The target is SET domain-containing protein 7 from Mucorales.

Target sequence: MSEDEEAIALTPYRFSFELRNDSIRGRGVFTNEPLGRNTLIEISPILFFNAAEYEEHGKYTILDHYTYCWKDGFALALGLGSMFNHDNSPNVGFIRDIPNKLIRYVTLRPIEKGEELCISYGQHLWFEDSQQSQQPEASDEEPLPFVDTSDDDEQ

Starting binder sequence: NNKKPDYAVTQEDSLMQFLYDYNKANGGLVSLEQLFSDFPDIFTDDEKDILRKAYAENKDEFIAKLQ

All structures and binding changes here come from a computational model judging predicted interfaces, not from measurement.

In the Val9→Gln mutant, the binder's predicted hold on the target is unchanged. Like valine, glutamine at this loop position rests against the target's Cys69 and Trp70, so the site seems to accept a polar side chain. The starting design remains the incumbent.

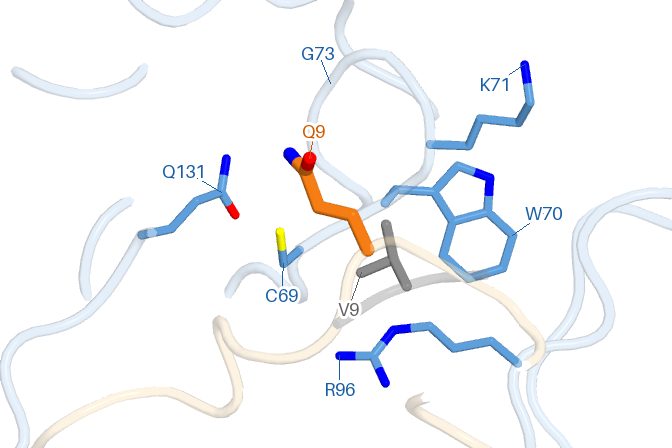
Val9→Gln beside target Cys69 and Trp70, with the old side chain gray, the new one orange and target residues blue. Each close-up shows one of several predicted models, with close polar atoms joined by dashes; some don't hold up in repeat predictions, and the text doesn't count them.

Lys4→Ile + Tyr7→Gly is predicted to be affinity-neutral. Lys4 pairs with the target's Asp64 and lies against Thr67 and Phe74, whereas isoleucine only grazes Thr67. Glycine gives up Tyr7's contacts with target Phe94, Tyr121 and Gly122, and the binder repositions. Since so much is lost without apparent cost, these loop side chains probably contribute little.

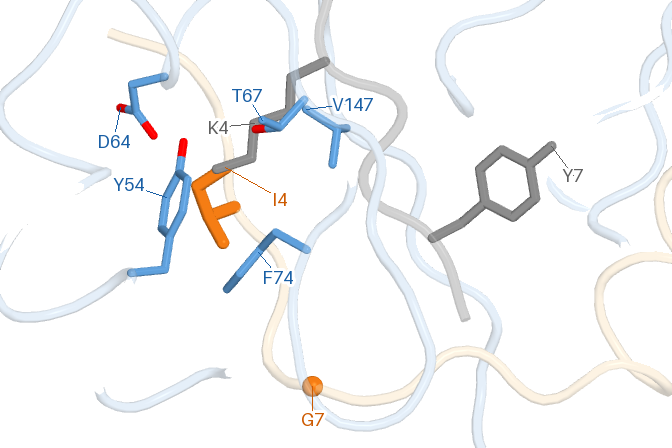
Lys4→Ile + Tyr7→Gly near target Asp64, Thr67 and Phe74, with the old binder laid onto the new pose.

Asn1→Pro makes no difference to predicted binding. The binder's first residue has no lasting contact as asparagine and only brushes target Tyr121 as proline, as suits a loose chain end.

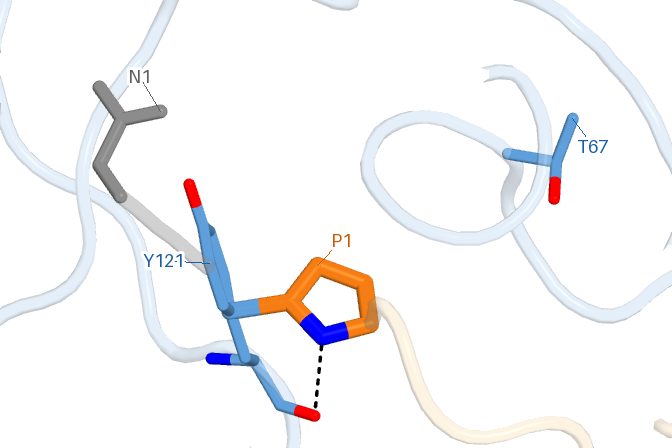
Asn1→Pro near target Thr67 and Tyr121, with the old binder overlaid on the new pose.

With Pro5→Met, the modelled grip stays about the same. Methionine keeps this loop against the target's Tyr68 and Tyr121 and reaches Ile119, while the backbone hydrogen bond moves from target Cys69 to Thr67. This looks like an even exchange.

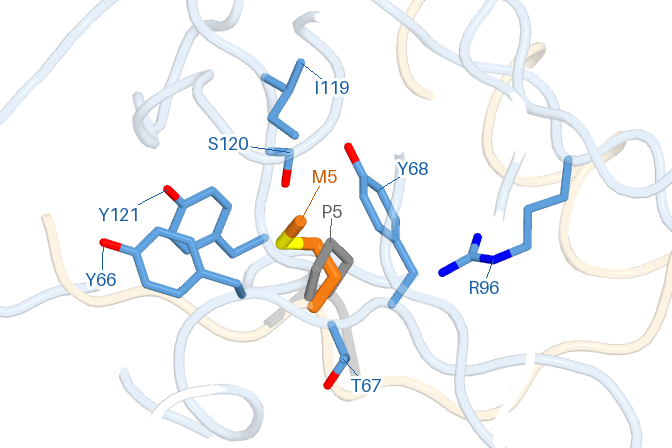
Pro5→Met among target Thr67, Tyr68, Ile119 and Tyr121.

Pro5→Phe + Val9→Asp also comes out affinity-neutral in the model. Phenylalanine extends proline's contacts to target Tyr66 and Thr67 and adds a backbone hydrogen bond with Thr67. Aspartate keeps valine's neighbors and forms a backbone bond with target Lys71. Additional contact along this loop need not bring a better design.

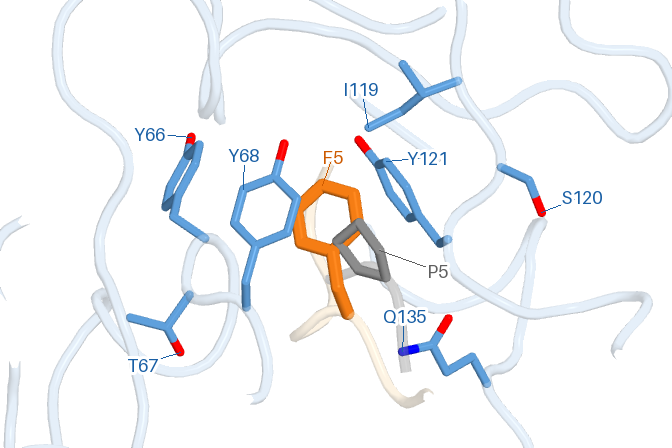
Pro5→Phe beside target Tyr66, Thr67, Tyr68 and Tyr121.

Asn1→Trp + Asn26→Trp leaves predicted binding much as it was. The previously free Asn1 position now meets target His65. In the binder's first helix, Asn26 hydrogen-bonds to target Arg37 and the Leu108 backbone, while tryptophan merely skims Arg37. Binder Tyr22 also loses its bond to target Asn38. Either gains offset these losses or the bonds are dispensable.

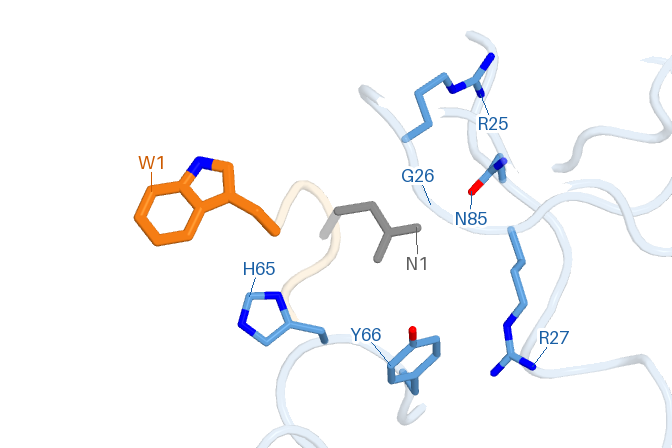
Asn1→Trp near target His65 and Tyr66.

In the Asp6→Glu + Asp21→Asn mutant, the computed hold is unchanged. The longer glutamate turns a faint loop contact with target Cys69 into a firmer one. Position 21, in the first helix, loses its charge but stays at the fringe of target Leu108. Both mutations are conservative and peripheral, which may explain the outcome.

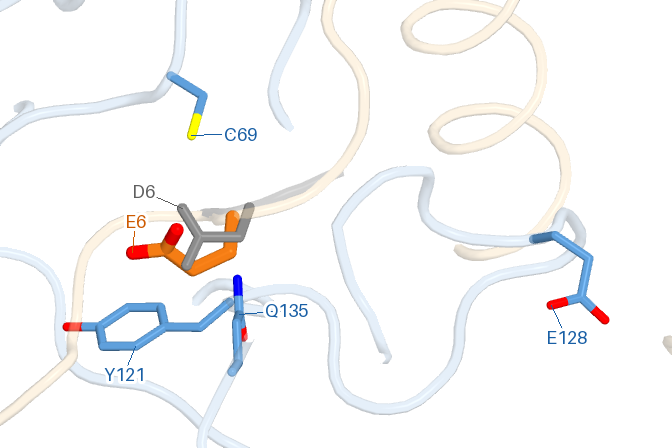
Asp6→Glu near target Cys69 and Tyr121.

The prediction for Gln17→Ile is affinity-neutral. From the first helix, glutamine only just reaches the target's His124 and Phe127, and isoleucine keeps just the faint Phe127 contact. The hydrophobic side chain finds nothing substantial to bury itself against.

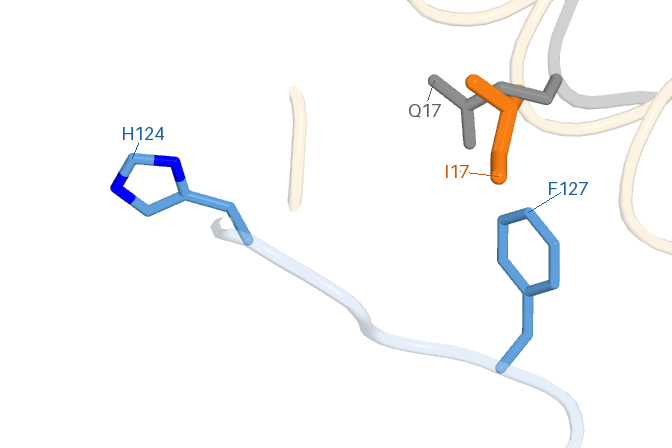
Gln17→Ile near target His124 and Phe127.

Val9→Ser + Glu57→Lys makes predicted binding stronger. Serine leaves target Trp70 and only grazes Cys69 and Arg96. Position 57, in the third helix, has no stable target contact with either charge. The binder resettles, bringing its Gln17 against target Ser120 and into a hydrogen bond with the Gln123 backbone, and easing its Glu47 away from the like-charged target Asp97.

The mutated residues' own contacts do not explain the gain. The new placement may, but neither mutation can take the credit alone. Both are carried forward in the new incumbent.

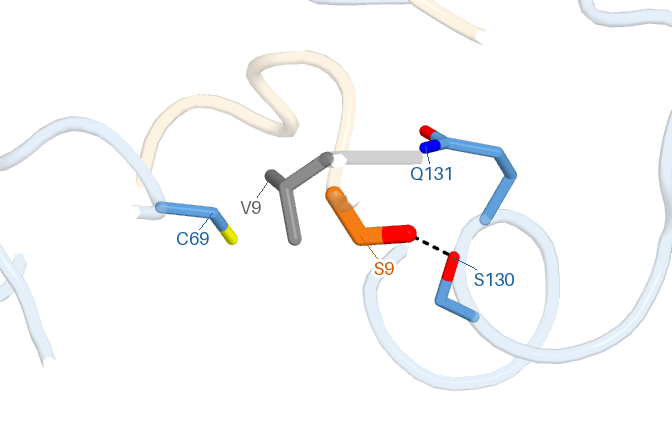
Val9→Ser near target Cys69, Ser130 and Gln131, with the old binder laid onto the new pose.

With Lys65→Leu, the expected hold matches the incumbent's. Near the end of the third helix, leucine sits against target Leu125 and Trp126, which lysine only brushes, and the binder moves. The hydrophobic pairing is chemically sensible, yet it brings no clear benefit and is not kept.

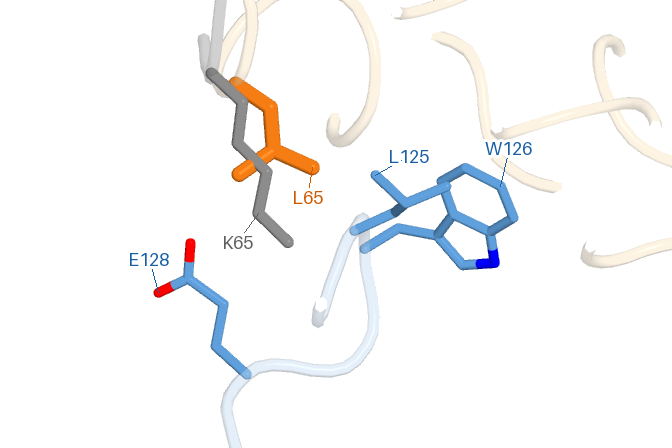
Lys65→Leu beside target Leu125 and Trp126.

Met16→Glu + Phe39→Tyr is affinity-reducing in the prediction. Met16, in the first helix, lies against target Trp126, while glutamate abandons that ring and scarcely reaches Phe127. In the loop at position 39, tyrosine keeps phenylalanine's contacts with target Asn38 and Val106 and adds hydrogen bonds to Asn38 and the Thr107 backbone. The binder shifts, and its Tyr22 loses the bond to Asn38. Putting a charge in place of a hydrophobic contact is a plausible cost, though the mutations are not tested separately.

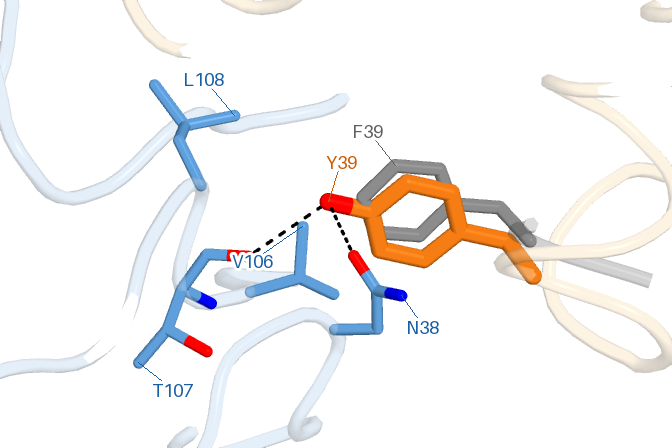
Phe39→Tyr among target Asn38, Val106, Thr107 and Leu108.

Ala8→Leu + Gln11→Asp makes no real difference to modelled binding. As the binder adjusts, leucine in the loop trades alanine's faint contact with target Cys69 for one with Gly122. Aspartate in the first helix, like glutamine, only skims target Arg96. Opposite charges are close, but no salt bridge forms.

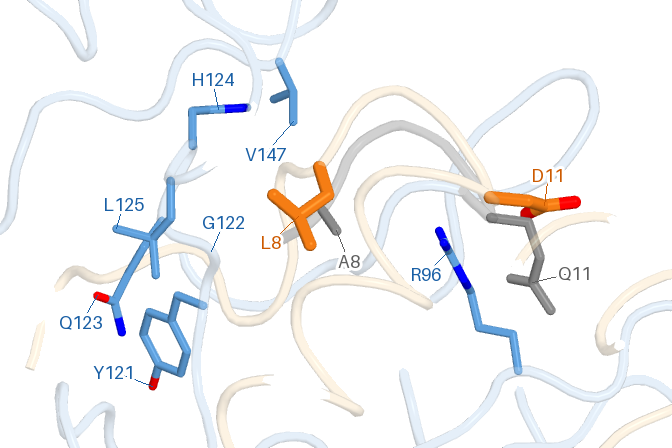
Ala8→Leu + Gln11→Asp near target Arg96 and Gly122.

In the Tyr22→Phe + Asn26→Arg mutant, the predicted hold is weaker. Without the hydroxyl, position 22 still meets target Leu108 but loses Arg37 and the hydrogen bond to Asn38. Arginine gives up Asn26's bonds to target Arg37 and the Leu108 backbone and places a positive charge beside Arg37. The binder shifts, and its Gln17 lets go of target Ser120 and Gln123. The earlier mutant containing Trp26 lost the same bonds at positions 22 and 26 without penalty, so repulsion is a likelier culprit, although it is not isolated.

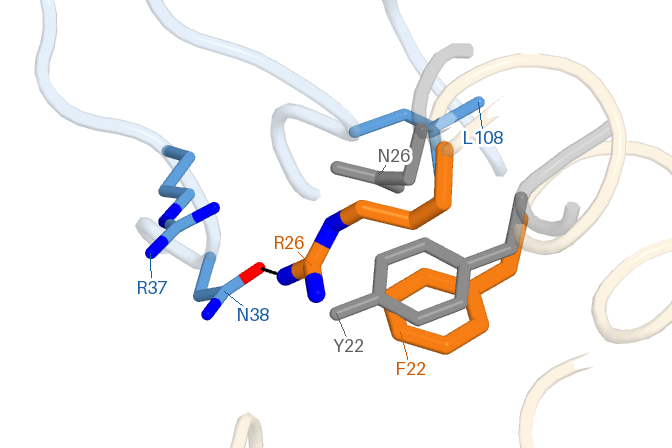
Tyr22→Phe + Asn26→Arg facing target Arg37, Asn38 and Leu108.

Gln17→Glu is predicted to be affinity-enhancing. Glutamate keeps glutamine's hydrogen bond to the target's Gln123 backbone, leaves Ser120, settles against His124, and gains hydrogen bonds to His124 and Trp126. A carboxylate is a strong acceptor, and these rings can act as donors, which probably explains an improvement that isoleucine did not offer in the starting design.

As the binder moves, its Glu47 regains a salt bridge with target Arg104, although it nears Asp97 again, and its Lys24 and Asn26 lose bonds to target Ser89 and Arg37, respectively. Glu17 joins Ser9 and Lys57 in the incumbent.

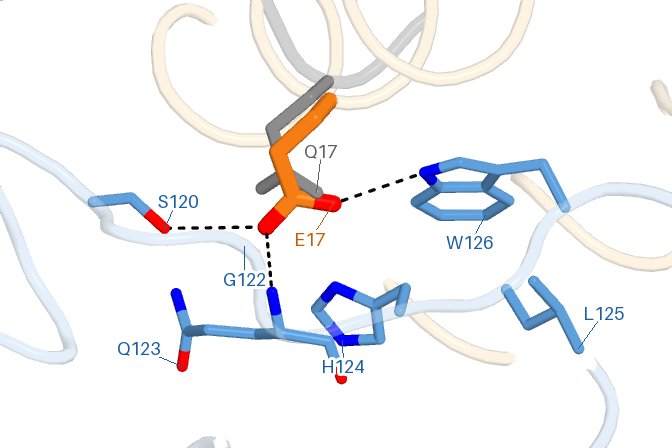
Gln17→Glu beside target Gln123, His124 and Trp126.

Tyr7→Asp makes computed binding weaker. By now the loop tyrosine only grazes target Cys69 and Phe74, while aspartate, in a shifted pose, lies near the target's Asp72. Since an earlier mutant with glycine here was neutral, charge repulsion fits better than loss of the ring.

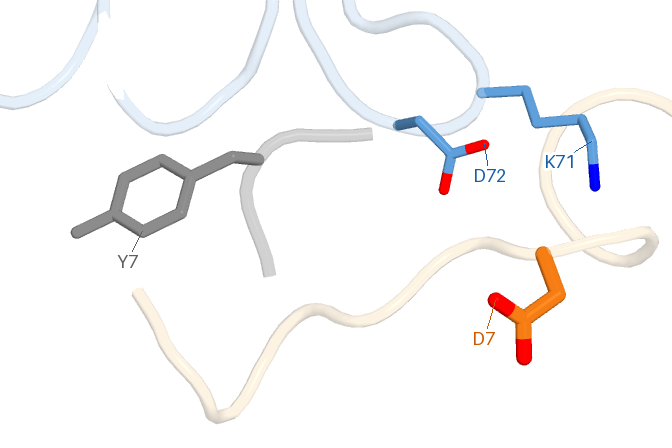
Tyr7→Asp near target Lys71 and Asp72, with the old binder overlaid on the new pose.

With Asp13→Gln + Pro40→Ala, the predicted grip is weaker. In the first helix, glutamine keeps aspartate's contact with target Phe127, bonds to its backbone and reaches Leu125. Loop position 40 has no lasting target contact either way. The binder moves, and its Tyr22 loses the bond to target Asn38. The mutated residues' contacts do not explain the decline, though removing proline might loosen the loop carrying binder Phe39 and Ile42.

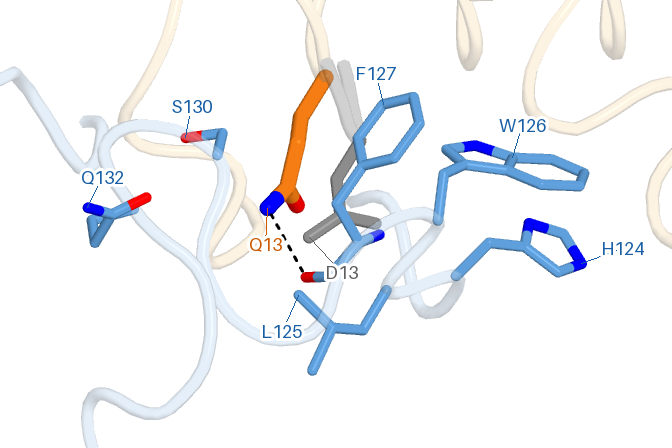
Asp13→Gln near target Leu125 and Phe127.

The best design overall carries Val9→Ser + Gln17→Glu + Glu57→Lys. It is predicted to bind better than the start, with a confidently modelled interface.

Final binder sequence: NNKKPDYASTQEDSLMEFLYDYNKANGGLVSLEQLFSDFPDIFTDDEKDILRKAYAKNKDEFIAKLQ

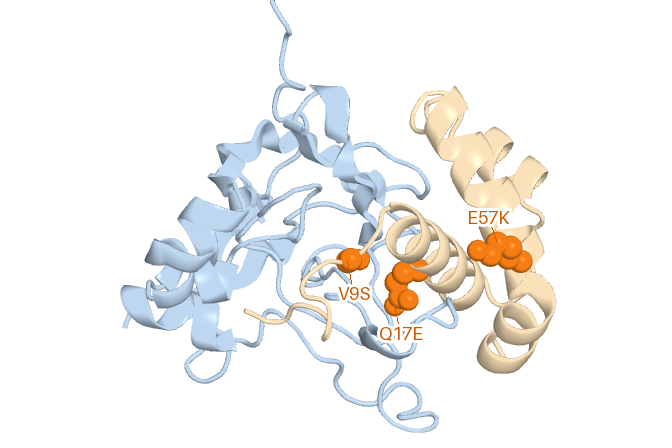
The final complex, with the target pale blue, the binder pale orange and side chains that differ from the start as orange spheres.

The predictions favor a binder that covers two regions of this target. The first is a largely hydrophobic surface including Ile95, Val106 and Leu108, met by binder Phe18, Tyr22, Ala25, Phe39, Ile42 and Phe43. Most of these are never mutated, so the case for nonpolar side chains here rests on the modelled structure. At the rim, binder Tyr22 and Asn26 supply hydrogen bonds, and Glu47 pairs with target Arg104.

The second is the target's loop from Gln123 to Phe127. Here the clearest preference is for a hydrogen-bond acceptor, glutamate, at binder position 17. Binder Met16, Tyr20, Phe62 and Lys65 surround target Trp126, while Asp13 and Lys57 are among those meeting Phe127.

The binder's opening loop tolerates varied side chains, and added bulk there earns nothing. The predictions argue against an acid at position 7, near target Asp72. Less certainly, because the evidence comes from paired mutations, they also disfavor a positive charge at 26, near target Arg37, a charge in place of Met16, and the loss of Pro40.